Biochemist: The site on this Acetobacter gp16 family protein mixes charged arginines with leucines and tryptophans, so a binder has to cover greasy surface without stranding charges. What are we starting from?

The target: MTKRPRLLSGSQCNPHRRALIAKIHVARKEMNMETEDYRSLVERISGKASCADCSIGQLEDVLAEMKRLGFVAKPAVRKTPARPVVRKVYALWNAMGPLLRSEGSQEALRAFVERQAGVSAPEFLDDAQAYQVIEALKRWRDRLGVEAEG

The starting nanobody, numbered sequentially rather than by an antibody scheme: QVQLQESGGGLVQPGGSLRLSCAASGLISNIYTMGWFRQAPGKEREFVAMIDIGDGSTDYADSVKGRFTISRDNGKNTVYLQMDSLKPEDTAVYYCAALRIDTKLTYRPEMYDSWGQGTQVTVSS

Predicted complex (target, then binder):
Amino acid sequence: MTKRPRLLSGSQCNPHRRALIAKIHVARKEMNMETEDYRSLVERISGKASCADCSIGQLEDVLAEMKRLGFVAKPAVRKTPARPVVRKVYALWNAMGPLLRSEGSQEALRAFVERQAGVSAPEFLDDAQAYQVIEALKRWRDRLGVEAEG
Amino acid sequence: QVQLQESGGGLVQPGGSLRLSCAASGLISNIYTMGWFRQAPGKEREFVAMIDIGDGSTDYADSVKGRFTISRDNGKNTVYLQMDSLKPEDTAVYYCAALRIDTKLTYRPEMYDSWGQGTQVTVSS
Repeated sequence: MTKRPRLLSGSQCNPHRRALIAKIHVARKEMNMETEDYRSLVERISGKASCADCSIGQLEDVLAEMKRLGFVAKPAVRKTPARPVVRKVYALWNAMGPLLRSEGSQEALRAFVERQAGVSAPEFLDDAQAYQVIEALKRWRDRLGVEAEG
Repeated sequence: QVQLQESGGGLVQPGGSLRLSCAASGLISNIYTMGWFRQAPGKEREFVAMIDIGDGSTDYADSVKGRFTISRDNGKNTVYLQMDSLKPEDTAVYYCAALRIDTKLTYRPEMYDSWGQGTQVTVSS
């Protein structure tokens, strides 16, 4: 079950492949994952727009990531376009990264967001929460002396 | 939002020992690091020691390494500074501080946004 690429025949009838796709759909439903968040996760993990284009190994990686995120309660950060306020959160965090003990890790950002606003990732901030997080990060930036001299 | 209360200062002879305590209360879940700083008359406030609340790692100013030990009680929101082999140049007001920014710059007092009132340590014959 943990095997990587092997039966890359392109067959849609592979029972193992169908089982993986079914498990991914169940995980998505159990996590109440929105379509855009799901597609972004698939693309981040596999480089493909759809699970239909994924190898068995890529499907296993997608499922493992979904289970990890479901265990943590919410989806992780991704590279897709996000609302402007969410992009600002990431921009501020990443700019400070070299001076942070976490090195700007996404895990540390999620922990900070959870403490500040009670959500598991920046994508789940509503606008009011996002402005609160942005203002907190701006206070960090100002104390650290980042950006002000650019 | 975070209140810090130091205790344990006093007068001690050279070579003696003191143990400082700092009790934190309020919104303590946001603290990344607890630190000790000191300020002698006419001098700037200087870093003494820090402890990371997450992983327990510590760091010390060169002038106190091997003589001072910072620690914390996991069951309490209290950090301690054990000061051994005290010298007259250790005479200062000692301040506890809380760092609520995830920064590497733990030795800079301007990074800390919560401070105790200070406790006097005097090392004199």

Structural biologist: Every structure and binding verdict here comes from computation, not experiment. The binder's CDR3 lies against the target's helical W140, R143 and L144, and along the stretch from P98 to E103, which runs from a helix into a loop. The starting design is our baseline.

Biochemist: The first round changes the binder's D to M at position 52, in CDR2, and K to I at position 104, in CDR3. D52 forms a salt bridge with target R101. K104 forms one with target E103, hydrogen-bonds to the P98 and L99 backbone, and rests against L99, L100 and R101. Does this do anything to binding?

Structural biologist: Yes, it is predicted to weaken it, and the baseline stays. The variant cannot be placed reliably. Losing both salt bridges may be the cause, but their shares can't be separated.

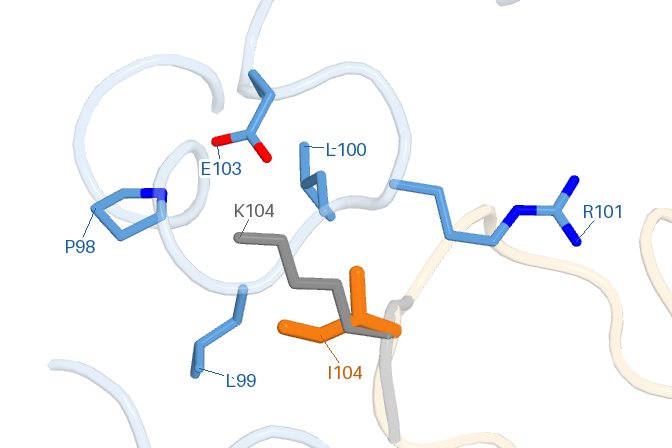
K to I at position 104, overlaid on the earlier pose near target P98 to R101 and E103, with the old side chain gray, the new one orange and target residues blue. Throughout, dashed lines are the polar contacts of just the one model drawn; the text counts only contacts that most of the models share.

Biochemist: Next come I to T at position 101 and M to G at position 111, both in CDR3. Both old residues touch target R143 and L144, and I101 also meets W140. Better, worse or a tie?

Structural biologist: Far worse by prediction, with no trustworthy pose. Threonine is smaller and more polar, and glycine has no side chain, so the pair probably uncovers the hydrophobic patch.

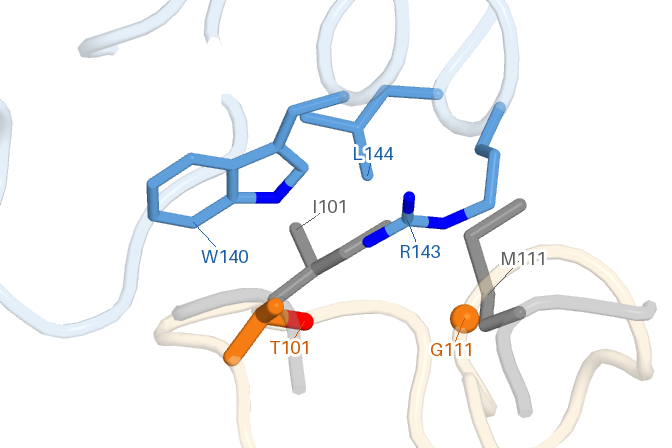
I to T at position 101 and M to G at position 111, beside target W140, R143 and L144.

Biochemist: Now D to S at position 52, which pairs with target R101, and L to F at position 105, in CDR3, which just grazes target L144. Would that bind more weakly or more strongly?

Structural biologist: More strongly, the model suggests, and this becomes the baseline. S52 hydrogen-bonds to target R101, and F105 lies against target L99 and L144, although binder T103 loses its hydrogen bond to the target's L99 backbone. The ring plausibly bridges the two leucines, but either substitution could contribute. That salt bridge, at least, appears dispensable.

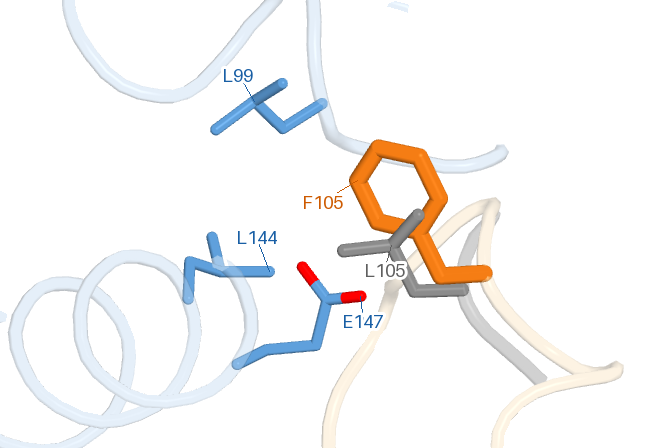
L to F at position 105, with target L99, L144 and E147.

Biochemist: Take F to W at position 105, against those leucines, with D to L at position 113, the CDR3 residue that forms a salt bridge with target R143. Is that a gain in affinity?

Structural biologist: No, predicted affinity falls sharply, and no dependable pose emerges. Leucine cannot pair with arginine, and tryptophan may be too bulky; either could be responsible.

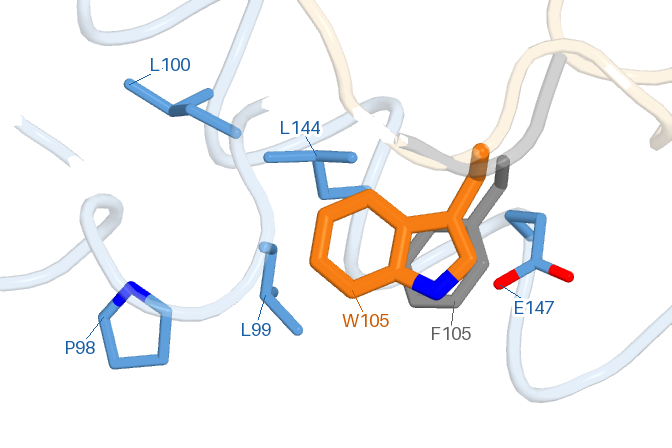
F to W at position 105, overlaid on the earlier pose near target L99, L100 and L144.

Biochemist: Does the binder do better with F to Y at position 105 and P to A at position 109? F105 spans both target leucines, while P109, in CDR3, has no steady contact.

Structural biologist: No, it is predicted to be about the same, so F105 and P109 stay. Y105 touches target L99 but not L144, A109 makes no lasting contact, and binder S57 gains a hydrogen bond to target R101. A ring of similar size seems tolerated.

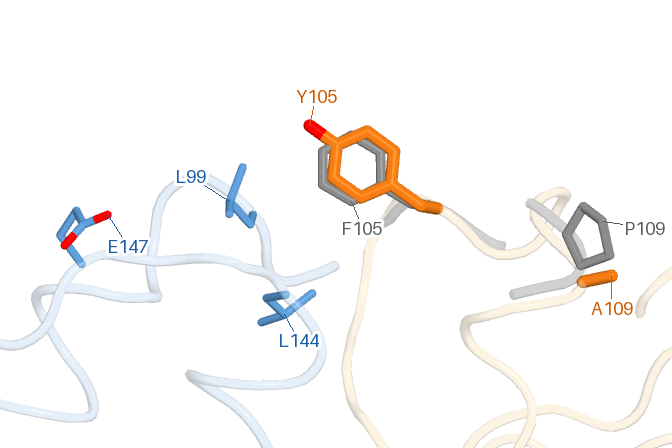
F to Y at position 105 and P to A at position 109, with target L99, L144 and E147.

Biochemist: What about K to A at position 104 and E to F at position 110? K104 holds the target's P98 to L100 stretch and E103, while E110, in CDR3, only brushes target R143. Any effect?

Structural biologist: Yes, a large predicted weakening, with the placement left uncertain. Alanine lacks both lysine's charge and its long carbon chain, which could explain it, though F110 may also do harm.

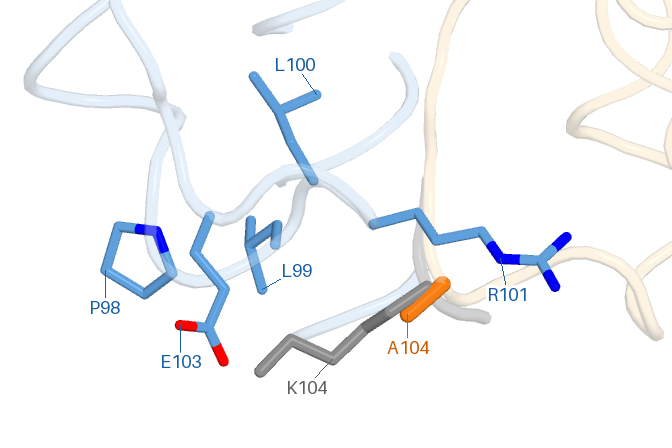
K to A at position 104, with target P98 to R101 and E103.

Biochemist: Here is D to S at position 113 alone, at the salt bridge to target R143. How would you label it?

Structural biologist: Much worse, as computed, and no pose is convincing. This isolates D113. Serine is polar but short and neutral, so the charge pairing probably matters, which also fits the earlier result with leucine.

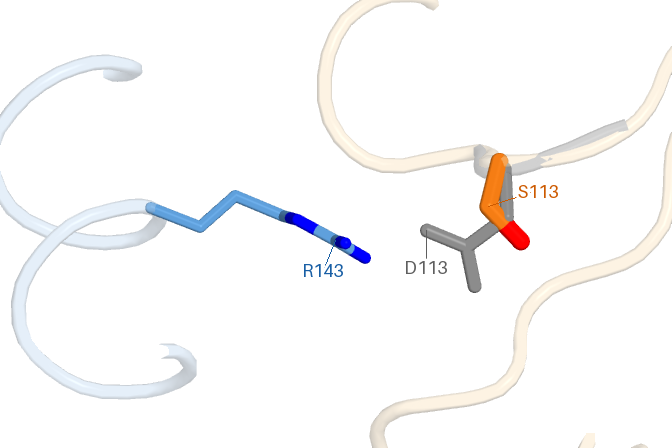
D to S at position 113, overlaid on the earlier pose beside target R143.

Biochemist: Then N to S at position 30, in CDR1, and D to S at position 102, in CDR3. N30 hydrogen-bonds to target R115. D102 touches target W140 and R101, and hydrogen-bonds to S102 and the R101 backbone. Weaker or stronger?

Structural biologist: Much weaker, in all likelihood: the prediction finds no secure binding position. A carboxylate can accept several hydrogen bonds from a loop, and serine probably cannot match that. The change at position 30 may contribute too.

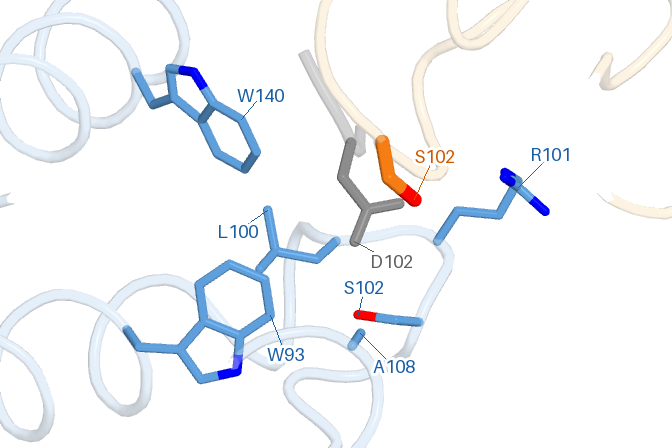
D to S at position 102, overlaid on the earlier pose near target L100, R101, S102 and W140.

Biochemist: Consider E to N at position 110 and M to D at position 111. E110 skims target R143. M111 contacts target R143 and L144, and its backbone hydrogen-bonds to R143. Does affinity improve?

Structural biologist: No, modelled affinity drops steeply, and the pose is unresolved. Aspartate might seem to suit a nearby arginine, but it would also put charge against a leucine. That is a plausible cost, though N110 is not cleared.

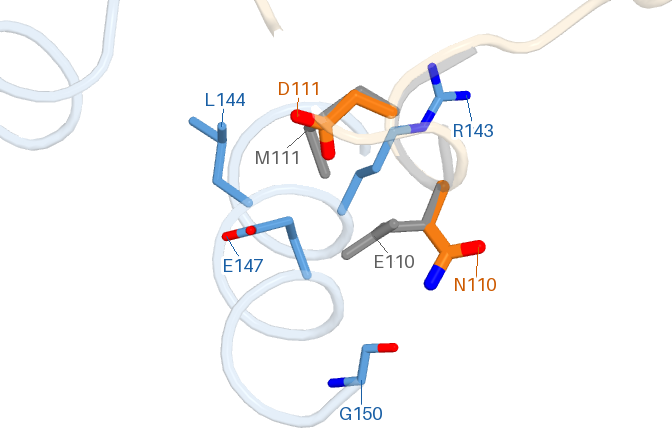
E to N at position 110 and M to D at position 111, overlaid on the earlier pose near target R143, L144 and E147.

Biochemist: And I to Y at position 101 alone, where isoleucine meets target W140, R143 and L144? Does it bind better?

Structural biologist: No, it is expected to bind far worse. Of those three, Y101 keeps only W140. Binder Y32 loses target W140, M111 loses L144, and D102 loses its backbone-to-backbone bond with R101. New contacts, from binder S57 to target R101, D102 to W140 and K104 to P98, do not compensate. The large, polar-tipped ring seems to displace its neighbours.

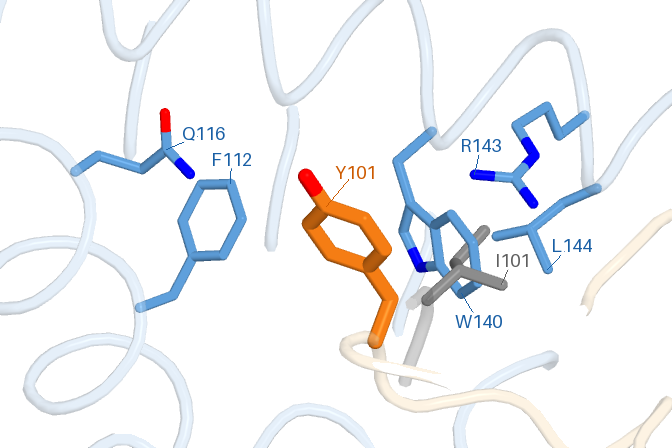
I to Y at position 101, with target F112, W140, R143 and L144.

Biochemist: Next are D to W at position 102 and K to F at position 104, the two residues that hydrogen-bond along the target's P98 to S102 stretch, with K104 also pairing with E103. Does binding change?

Structural biologist: Yes, it weakens greatly in the prediction, and the geometry is too uncertain to read. Aromatic bulk probably cannot replace charged groups along this polar stretch, though neither substitution is isolated.

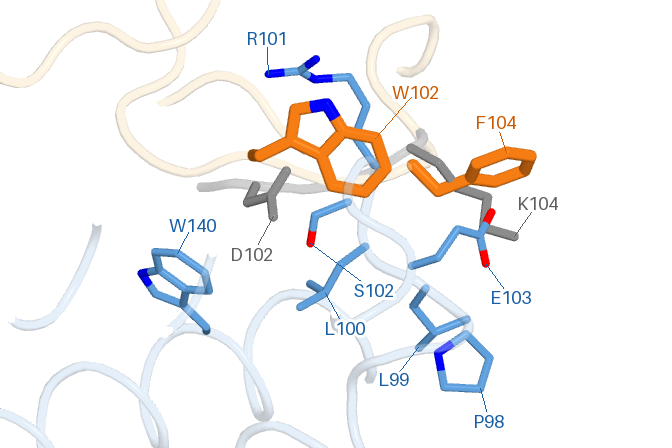
D to W at position 102 and K to F at position 104, overlaid on the earlier pose near target P98 to E103 and W140.

Biochemist: Now R to L at binder position 100, in CDR3, where arginine has only a glancing contact with target W140. Better, worse or level?

Structural biologist: Better, by prediction, and it joins the baseline. The leucine is just as marginal to W140, so contacts don't explain the gain. Removing a positive charge near an arginine-rich surface might help, as might a change in the loop's shape.

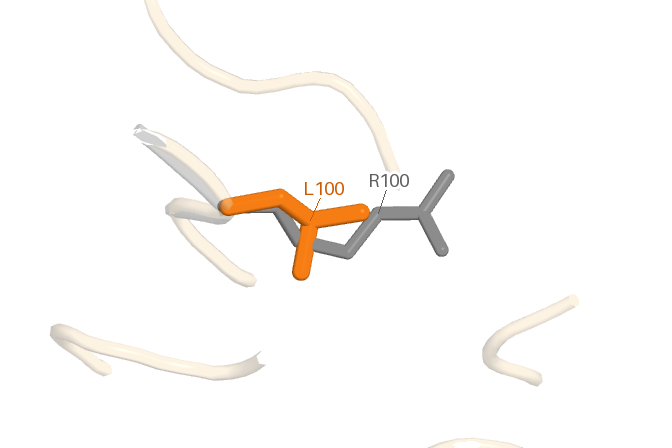
R to L at binder position 100, with no target residue close enough to draw.

Biochemist: Take G to S at position 54, a CDR2 residue with no steady contact, and M to F at position 111, against target R143 and L144. Stronger or weaker?

Structural biologist: Probably neither; the predictions are roughly equal, and the baseline stands. S54 finds no regular partner. F111 keeps the backbone bond to target R143 and the contact with L144, but no longer rests against R143. Another large hydrophobic residue seems acceptable there.

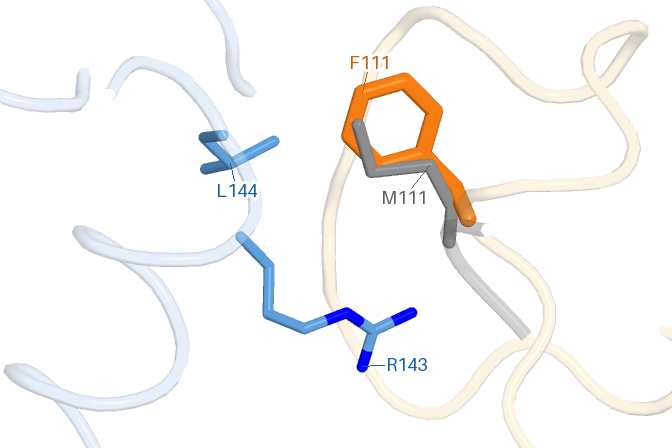
M to F at position 111, with target R143 and L144.

Biochemist: This round pairs M to F at position 111 with I to M at position 101. Both old residues meet target R143 and L144, and I101 also W140. Is there an affinity gain?

Structural biologist: Yes, computed affinity improves, and both enter the baseline. M101 touches all three residues, while F111 touches R143 and L144 and keeps the backbone bond. Flexible, unbranched methionine may fit more comfortably. The previous tie points toward M101, but the two could be cooperating.

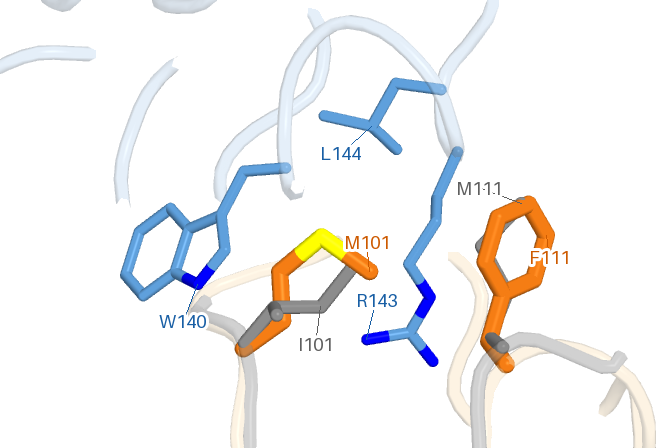
I to M at position 101 and M to F at position 111, with target W140, R143 and L144.

Biochemist: Is binding better with L to G at binder position 99, a CDR3 residue without a consistent target contact?

Structural biologist: No, about the same is expected, so leucine stays. Glycine has no steady contact either, and the backbone bond to target R143 shifts from binder F111 to E110. This side chain seems to contribute little.

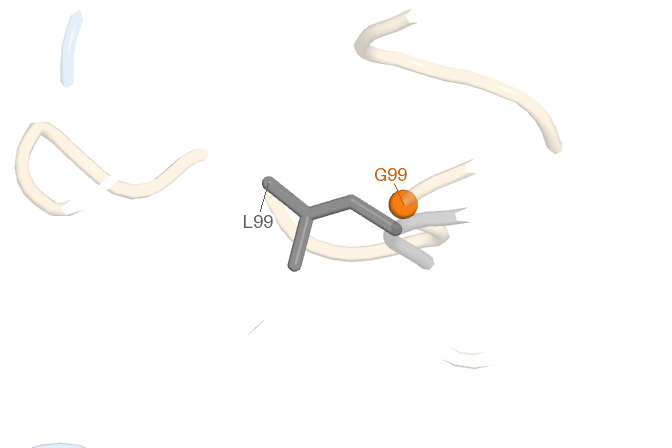
L to G at binder position 99, with no target residue near enough to show.

Biochemist: Then M to I at position 101, on target W140, R143 and L144, with E to S at position 110, at the fringe of R143. Does that affect binding?

Structural biologist: Yes, it is predicted to weaken it greatly. I101 keeps target W140 and R143 but misses L144, and binder D102 loses its backbone-to-backbone bond with target R101. S110 gains a hydrogen bond to target E147. Isoleucine may fit poorly alongside F111, or the glutamate's charge may matter more than its contacts suggest.

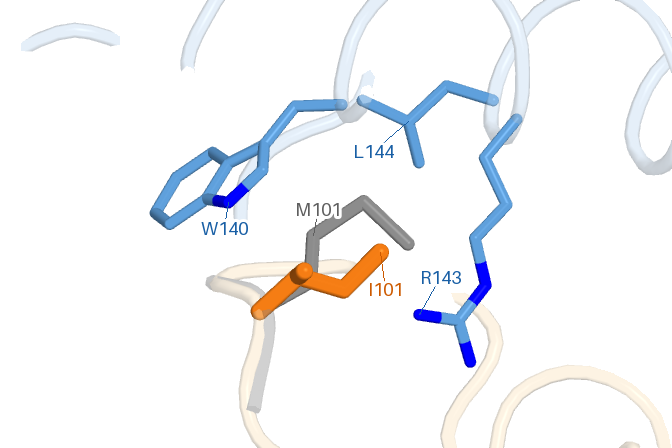
M to I at position 101, with target W140, R143 and L144.

Biochemist: What of S to Y at position 52, which now only grazes target R101, and M to F at position 101, on the same three-residue patch? Gain, loss or tie?

Structural biologist: A predicted loss, so the baseline holds. Y52 lies against target R101, and F101 still touches W140, R143 and L144. The contacts don't account for the decline, though either rigid ring might strain the fit.

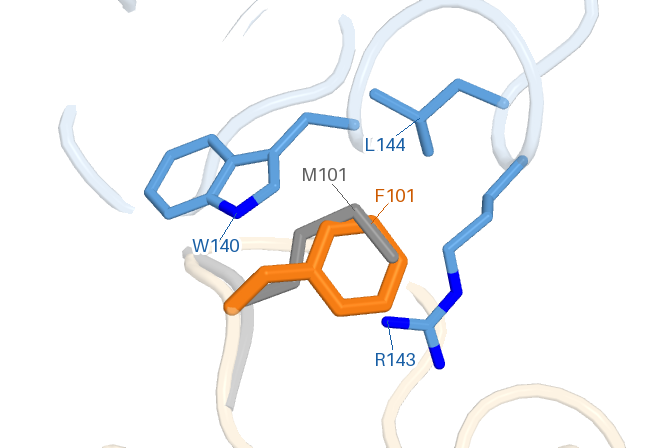
M to F at position 101, with target W140, R143 and L144.

Biochemist: Now M to V at position 101, again on that patch, and T to W at position 103, in CDR3, which lightly touches target L99, L100, R101 and L144. Weaker or stronger?

Structural biologist: Far weaker, according to the model, with no credible pose. Valine may be too short to span the patch, and tryptophan may crowd a closely surrounded position.

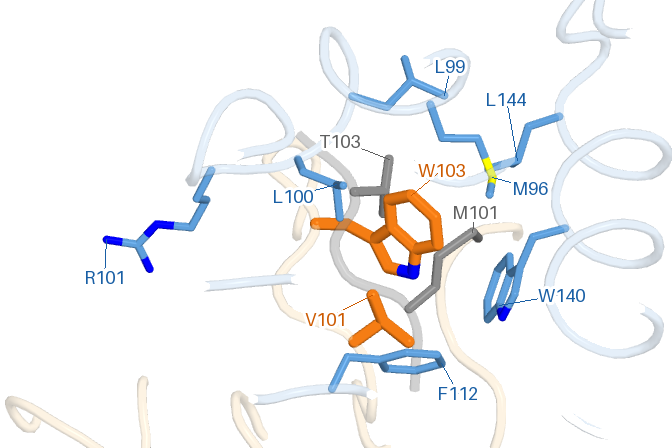
M to V at position 101 and T to W at position 103, with target L99, L100, R101, W140 and L144.

Biochemist: Which design comes out best overall?

Structural biologist: The one carrying D to S at position 52, R to L at position 100, I to M at position 101, L to F at position 105 and M to F at position 111. It is predicted to bind far better than the start, although its modelled interface is only moderately confident.

Its sequence: QVQLQESGGGLVQPGGSLRLSCAASGLISNIYTMGWFRQAPGKEREFVAMISIGDGSTDYADSVKGRFTISRDNGKNTVYLQMDSLKPEDTAVYYCAALLMDTKFTYRPEFYDSWGQGTQVTVSS

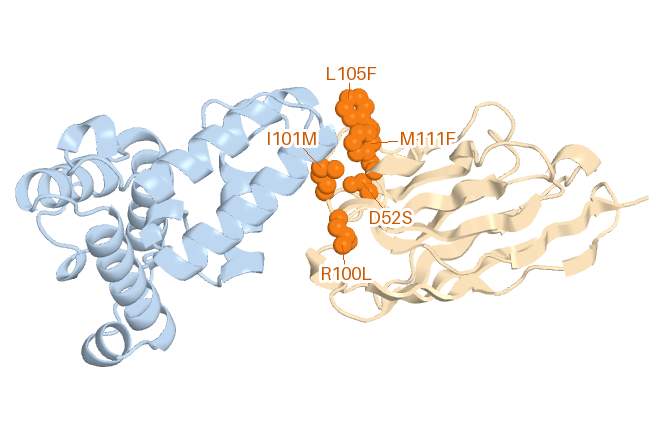
The whole final complex, with the target pale blue, the binder pale orange and side chains that differ from the start as orange spheres.

Biochemist: So what does this target want from a binder?

Structural biologist: The predictions favor a hydrophobic centre flanked by specific polar contacts. Binder M101 covers target W140, R143 and L144, F105 bridges L99 and L144, and phenylalanine or methionine at position 111 meets R143 and L144. Around them, binder D113 pairs with target R143, D102 hydrogen-bonds to the R101 and S102 loop, and K104 binds the P98 and L99 backbone and E103. At the edges, binder Y32 meets target R115 and W140, and S57 meets R101. Leucine is favored over arginine at binder position 100.

The clearest things to avoid are losing the aspartate at binder position 113 and putting tyrosine at 101. The predictions also disfavor replacing D102, K104 or E110, putting small or charged residues at 111, shrinking 101, and placing tryptophan at 103 or 105, though that evidence comes from paired substitutions.